An arginine projects from a helix at the center of this binding site, with acidic residues to one side and more basic ones to the other. It belongs to the target, a DUF465 domain-containing protein from Cupriavidus. The binder is an antibody Fv with heavy and light chains.

Target sequence: MHPALEVTRNIEEDLEDLDETDQAIERLGKRIDAQQQRIAHLKRDGIASETAEQIRANMCDSLKELIMHRALVMHAITYRH

Starting binder: VH: EVQLQQSGAELVRPGALVKLSCKASGFSIIASDIHWVKQRPEQGLELIGWINPYTGLTIYDPKFQDKASITADTSSNTAYLQLSSLTSEDTAVYYCAREGKDNQFYWGQGTTLTVSS VL: DIKMTQSPSSMSASLGESVTITCKASRDVSIEVSWYQQKPWKSPKTLIYYASMLADGVPSRFSGSGSGQDYSLTISSLESDDTATYYCLQLNYDPLTFGSGTKLELK

Backbone model:
Amino acid sequence: MHPALEVTRNIEEDLEDLDETDQAIERLGKRIDAQQQRIAHLKRDGIASETAEQIRANMCDSLKELIMHRALVMHAITYRH
Amino acid sequence: EVQLQQSGAELVRPGALVKLSCKASGFSIIASDIHWVKQRPEQGLELIGWINPYTGLTIYDPKFQDKASITADTSSNTAYLQLSSLTSEDTAVYYCAREGKDNQFYWGQGTTLTVSS
Amino acid sequence: DIKMTQSPSSMSASLGESVTITCKASRDVSIEVSWYQQKPWKSPKTLIYYASMLADGVPSRFSGSGSGQDYSLTISSLESDDTATYYCLQLNYDPLTFGSGTKLELK
Repeated sequence: MHPALEVTRNIEEDLEDLDETDQAIERLGKRIDAQQQRIAHLKRDGIASETAEQIRANMCDSLKELIMHRALVMHAITYRH
Repeated sequence: EVQLQQSGAELVRPGALVKLSCKASGFSIIASDIHWVKQRPEQGLELIGWINPYTGLTIYDPKFQDKASITADTSSNTAYLQLSSLTSEDTAVYYCAREGKDNQFYWGQGTTLTVSS
Repeated sequence: DIKMTQSPSSMSASLGESVTITCKASRDVSIEVSWYQQKPWKSPKTLIYYASMLADGVPSRFSGSGSGQDYSLTISSLESDDTATYYCLQLNYDPLTFGSGTKLELK
């Protein structure tokens, strides 16, 4: 990831990257909510939920990384304007 | 132009391992989710799993968790599907699809895998 | 896992008619449903996303509707080019799951 953000980009590429990143954040946020609902159902039914909880944790870690990426893209856009 | 170009047809023996590729051009896969889909001859579509190439988050259908390994290399703008311990049930066309802007799928052309003794 | 029950499995219809294909989800999937067209030997093509949004370049005679557990694809003014297999996909719960498909043939 590091080298890709060091490459000179035009503004259109950065705006596309921002749009794609925002949609990825929104998608993953919805899937995290759905995963939480699945965890709640498993617990209510007395079924083991540890694998589902680990998946949600991995999703949350990925969301944090995407938010950091968004911040880097926004900085690049601001710096060129 | 935006494209997903998949690797060529494979003919392999049972028990082998194969790695299929899906190269993007016209866009960066960094923020896209890349999905892999299986279609056996005359059968429907089955989702294998997906990856976010930037973060490495990978989600599998449990049916494929011991069969498939999905990876991506952002520097080559390429996603991969590795299939192990191949059997005749793995004979299929394998598609990659990008889910990105507008949450729409943009499909590659497919790779035919034939597992034959 | 979410089961998508798609019906019918196959159908025949005449040029100019309208047909409707349905998918029922085993749980509420909150309009996270897409529809795909697949012609023989070709990759699938996106028709509808978010249950009712028309993908770019898709004719307006294709339409999607639904909410909760019940979704449909309607094709009006059928043309010979509409001969294909149609699939729904739910995108709300992992693993993402397809319907079993509907083969449409024009007489």

Numbering runs sequentially along each chain, without an antibody scheme. All structures and binding outcomes here come from computation, not measurement.

That arginine, target Arg27, initially forms salt bridges with heavy Asp33 and Glu99. The second heavy loop lies along target Asn58 to His69, while the light chain meets target Lys30 to Gln37. Each trial makes swaps in the template, the best design so far.

## Trial 1

Do heavy D33E and T55P leave the binder holding the target better or worse? Far worse, by prediction.

In the template, heavy Asp33 pairs with target Arg27, and heavy Thr55 hydrogen-bonds to target Ser62 while resting against Glu65 and Leu66. The variant cannot be placed reliably, so its contacts are unknown. Proline lacks a hydroxyl and restricts the backbone, but the longer glutamate could also be responsible.

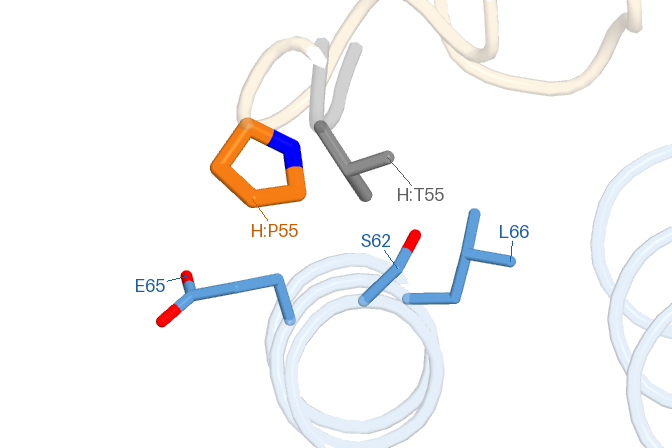
Heavy T55P, with the old side chain in gray, the new in orange, and target Ser62, Glu65 and Leu66 in blue. Each close-up shows one of several predicted models, with close polar atoms joined by dashes; the text follows the consensus of the predictions, so the two can differ.

## Trial 2

What happens to binding with heavy S32R and T55V? It likely drops sharply.

Again, no dependable bound structure emerges. Valine has threonine's shape but cannot make its hydrogen bond to target Ser62. Arginine adds considerable bulk where heavy Ser32 only grazes target Glu20. Either swap could be costly.

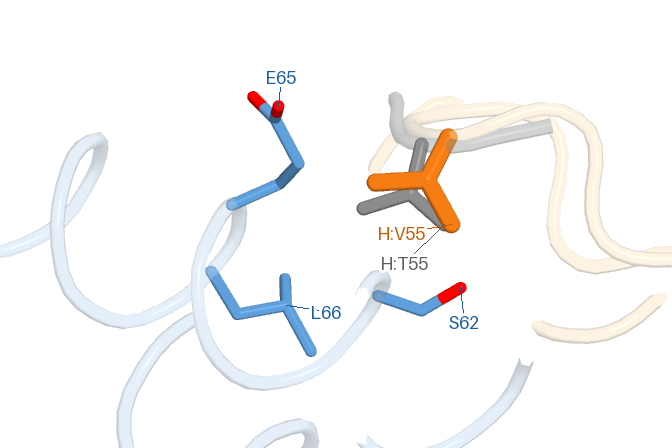
Heavy T55V beside target Ser62, Glu65 and Leu66.

## Trial 3

How do heavy I30Y and light Y93R change binding? They are predicted to erode it severely.

Heavy Ile30 hardly reaches target His69, whereas light Tyr93 lies against target Ala34 and hydrogen-bonds to Gln37. The variant's placement is too uncertain to show new contacts, though arginine may be unwelcome along this basic stretch of the target. The starting design remains the template.

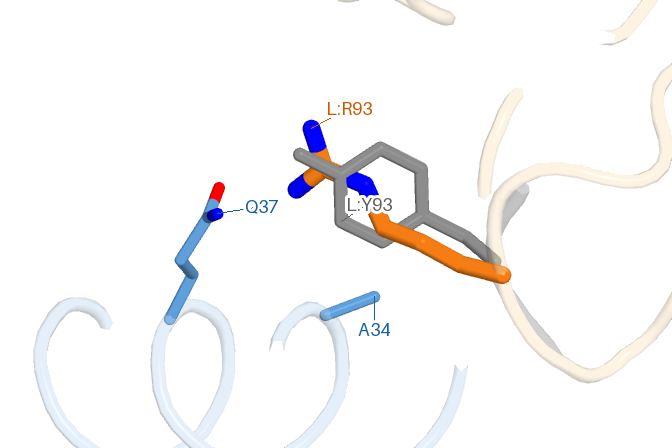
Light Y93R, overlaid on the earlier design's pose, with target Ala34 and Gln37.

## Trial 4

Do heavy N52L and light D94E strengthen or weaken the complex? They strengthen it in the model.

Both old side chains make only marginal contact. Heavy Leu52 now settles against target Leu66, a hydrophobic match. Light Glu94, a carbon longer than aspartate, gains a salt bridge to target Arg31 and a backbone hydrogen bond with Arg38.

Nearby, heavy Ala31 gains a backbone hydrogen bond with target Arg27, and target Arg31 pairs with heavy Asp33 while loosening from light Leu96. Either swap may help, and both enter the template.

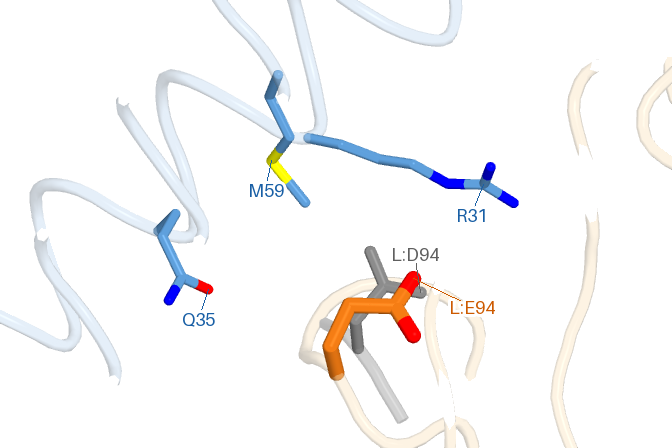
Light D94E with target Arg31, Gln35 and Met59.

## Trial 5

What is the verdict on heavy R98H and light N92H? Roughly neutral, as computed.

Heavy His98 gives up arginine's salt bridge to target Glu20, and light Arg27 loses a hydrogen bond to target His41. Light His92 sits more fully against target Ala34 than asparagine does. These changes may cancel or each matter little. The template stays as it is.

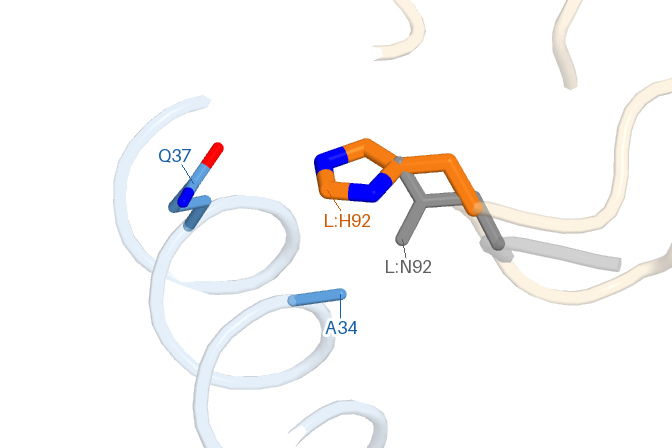
Light N92H near target Ala34 and Gln37.

## Trial 6

Is binding better or worse than the template's with heavy I30K and N103S? It is predicted to be better.

Heavy Ile30 has no lasting partner, but lysine reaches target Asp17 to form a salt bridge, despite the positive charge of target Arg9 nearby. Heavy position 103 only brushes target Arg27 before and after.

The new bridge is the likeliest explanation, though it is not tested alone. The gain comes even as heavy Tyr54 leaves target Glu65 and heavy Arg98 loses its bridge to target Glu20. Both swaps carry forward.

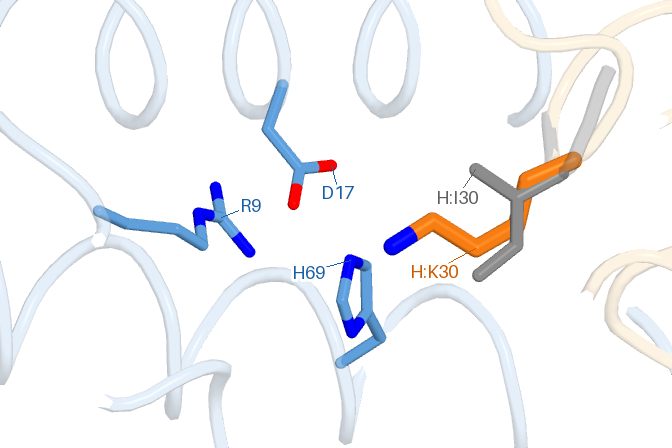
Heavy I30K among target Arg9, Asp17 and His69.

## Trial 7

What happens to binding in the heavy K30R, light L96Q variant? It likely stays put.

Heavy Arg30 keeps the bridge to target Asp17, remains near target Arg9 and adds a hydrogen bond to target His69. Light Gln96, like leucine, scarcely meets target Arg31. Either positive side chain seems to serve at heavy position 30. Neither swap is kept.

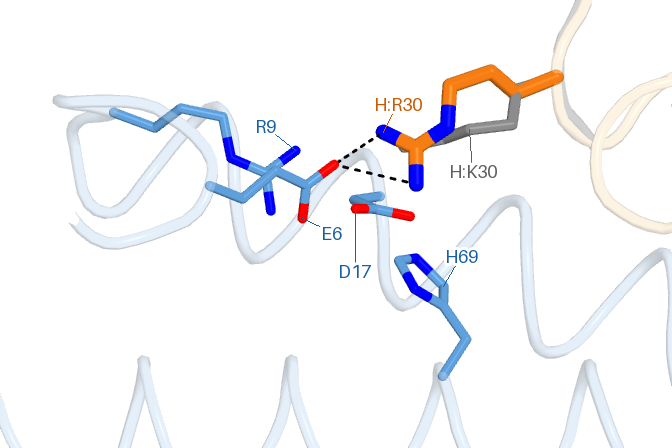
Heavy K30R with target Glu6, Arg9, Asp17 and His69.

## Trial 8

How do heavy L57F and S103Y affect binding? They erode predicted binding.

Heavy Phe57 covers the same target residues as leucine: Asn58, Met59 and Ser62. Heavy position 103 trades a faint contact with target Arg27 for one with target Lys30. Heavy Tyr54 and Ile59 pick up target His2 and Ile55, respectively, while light Tyr93 slips off target Ala34. The larger rings may shift the fit, but the contacts do not clearly explain the decline.

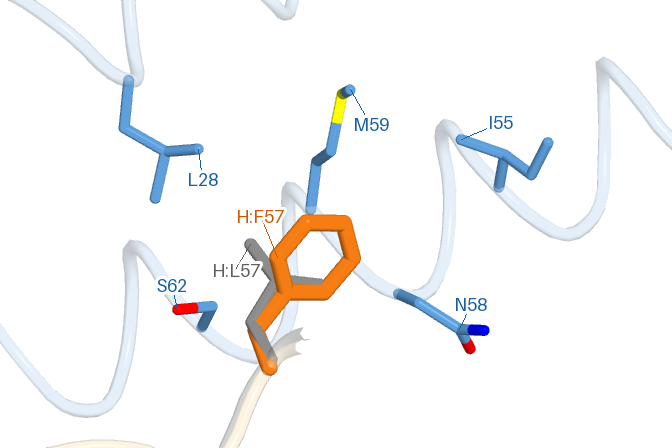
Heavy L57F facing target Leu28, Ile55, Asn58, Met59 and Ser62.

## Trial 9

Do heavy L57N and light L96F make the complex stronger or weaker? Much weaker, according to the prediction.

Heavy Asn57 still meets target Asn58 and Ser62 but loses Met59, a natural partner for a nonpolar side chain. Light Phe96 presses against target Arg31 as heavy Trp50 loses that contact. Hydrogen bonds also disappear between heavy Lys101 and target Gln23, and between light Tyr50 and target Lys30. Lost hydrophobic contact and crowding are both plausible causes.

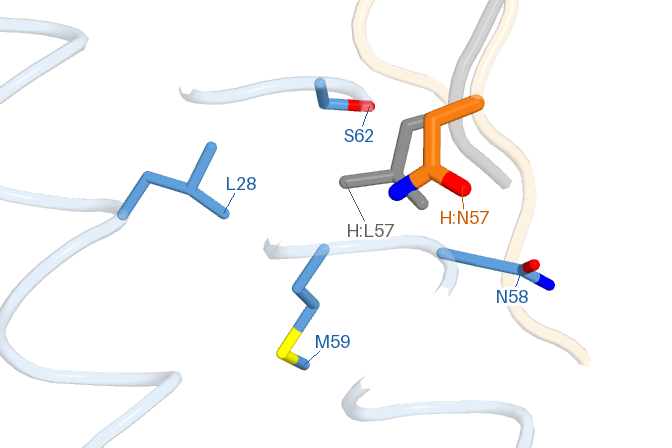
Heavy L57N facing target Leu28, Asn58, Met59 and Ser62.

## Trial 10

And the verdict on heavy K101R and D102L? The expected effect is neutral.

Heavy Arg101 preserves lysine's packing and backbone hydrogen bond with target Gln23 and adds a salt bridge to target Asp19. Heavy Leu102 skims target Gln23, where aspartate makes no steady contact. The extra bridge brings no evident benefit, perhaps because water competes for these charges. The design from trial 6 remains the template.

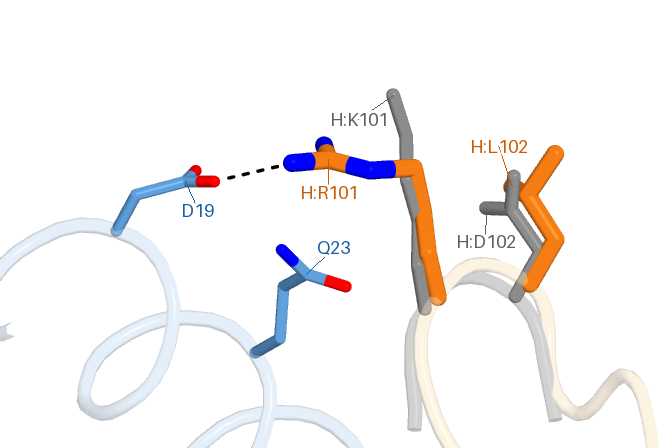
Heavy K101R and D102L beside target Asp19 and Gln23.

## Trial 11

Do heavy A31S and D33N leave binding better or worse? Better, as modelled.

Heavy Ser31 keeps alanine's contact with target Glu20 and its backbone hydrogen bond with target Arg27. Heavy Asn33 rests against that arginine but gives up aspartate's salt bridges to it and to target Arg31. Heavy Trp50 also loses touch with target Arg31.

These losses do not explain the improvement. A neutral amide may be easier to bury near acidic heavy Glu99, but the serine could contribute too. Both swaps join the template.

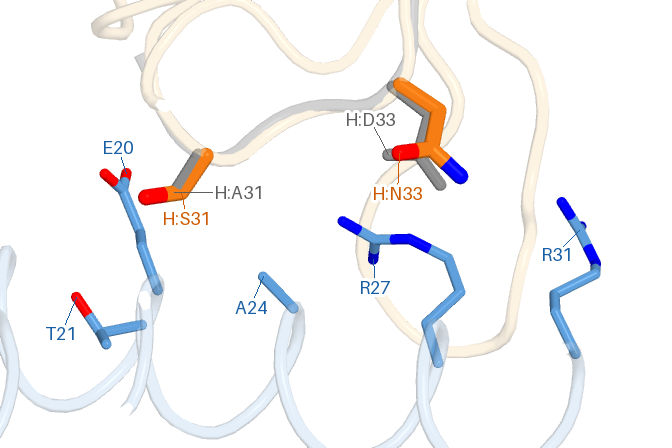
Heavy A31S and D33N with target Glu20, Thr21, Ala24, Arg27 and Arg31.

## Trial 12

What becomes of binding with heavy K30L and R98G? It likely falls a long way.

Heavy Leu30 cannot keep lysine's bridge to target Asp17. Heavy Gly98 loses only a glancing contact with target Glu20, although glycine may loosen the base of its loop. Heavy Trp50 regains target Arg31, and heavy Lys101 exchanges its hydrogen bond with target Gln23 for a bridge to target Asp19, evidently without compensating.

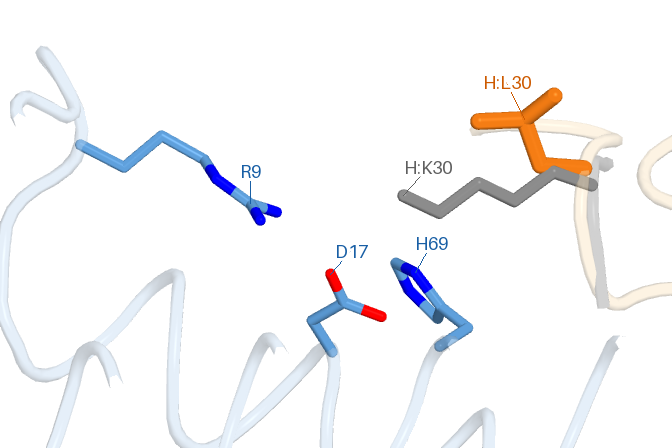
Heavy K30L among target Arg9, Asp17 and His69.

## Trial 13

How do heavy S32A and T55N alter binding? They erode it greatly in the prediction.

Heavy position 32 stays at the fringe of target Arg27. Heavy Asn55 keeps the hydrogen bond to target Ser62 and adds another to Glu65, but both it and heavy Leu52 lose target Leu66. Heavy Tyr54 takes up target Glu65 and Leu66 and drops its hydrogen bond to His69. This suggests that hydrogen bonding alone cannot replace threonine's compact fit.

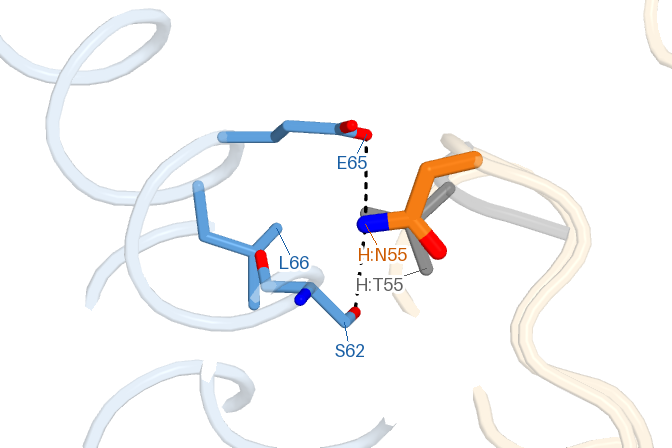
Heavy T55N beside target Ser62, Glu65 and Leu66.

## Trial 14

Do heavy N33S and E99L strengthen or weaken the complex? They are expected to weaken it considerably.

Heavy Ser33 retains little of asparagine's contact with target Arg27. Heavy Leu99 still lies against that arginine but loses glutamate's bridge to target Arg31, plausibly a major cost. Farther off, heavy Lys30 loses its bridge to target Asp17, and heavy Lys101 again trades its hydrogen bond with target Gln23 for a bridge to Asp19.

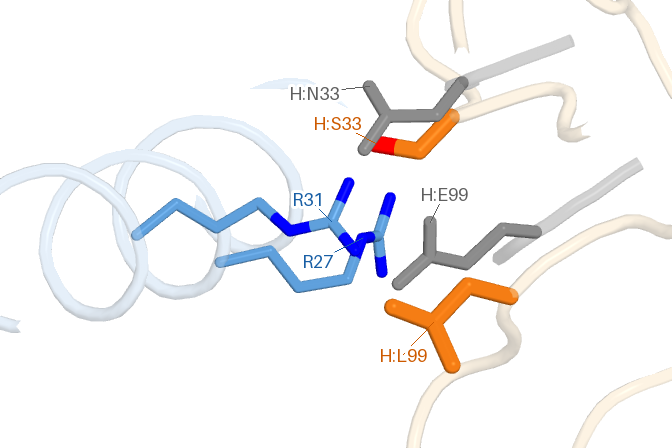
Heavy E99L and N33S with target Arg27 and Arg31.

## Trial 15

What is the verdict on heavy T55G and light Y93W? Detrimental, by computation.

Heavy Gly55 loses threonine's hold on target Ser62 and Leu66 and only grazes Glu65. Light Trp93 leans on target Arg38 in place of tyrosine's partners, Ala34 and Gln37. Heavy Tyr54 changes contacts as in trial 13. Either swap could explain the decline, and neither is kept.

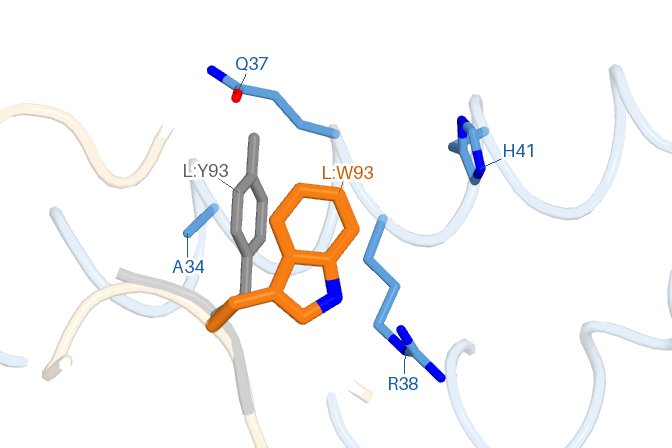
Light Y93W with target Ala34, Gln37, Arg38 and His41.

## The resulting design

The best design is the template from trial 11, predicted to bind far better than the start. It carries heavy I30K, A31S, D33N, N52L and N103S, plus light D94E, and its interface is modelled with confidence.

Final binder: VH: EVQLQQSGAELVRPGALVKLSCKASGFSIKSSNIHWVKQRPEQGLELIGWILPYTGLTIYDPKFQDKASITADTSSNTAYLQLSSLTSEDTAVYYCAREGKDSQFYWGQGTTLTVSS VL: DIKMTQSPSSMSASLGESVTITCKASRDVSIEVSWYQQKPWKSPKTLIYYASMLADGVPSRFSGSGSGQDYSLTISSLESDDTATYYCLQLNYEPLTFGSGTKLELK

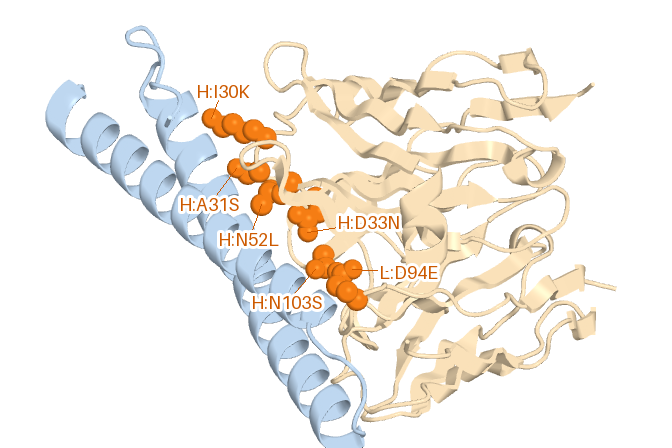
The whole final complex, with the target in pale blue, the binder in pale orange and side chains that differ from the start as orange spheres.

So what does this target want? Because the swaps come in pairs, preferences at single positions are inferences. The predictions favor lysine or arginine at heavy 30 for target Asp17, and glutamates at heavy 99 and light 94 for target Arg31. Around target Arg27, they favor heavy Ser31 together with neutral Asn33, with backbone hydrogen bonds at heavy 31 and 100.

Along target Asn58 to His69, they favor aliphatic side chains: heavy Leu52 against target Leu66, and heavy Leu57 and Ile59 against target Met59. Between them, heavy Thr55 supplies both a hydroxyl and close packing. Light Tyr93 does similar double duty at target Ala34 and Gln37.

The predictions argue against replacing heavy Thr55 or light Tyr93, putting an aromatic or polar residue at heavy 57, and removing the charges at heavy 30 or 99. They also caution against adding polar contacts for their own sake, since an extra salt bridge or hydrogen bond often leaves modelled binding no better.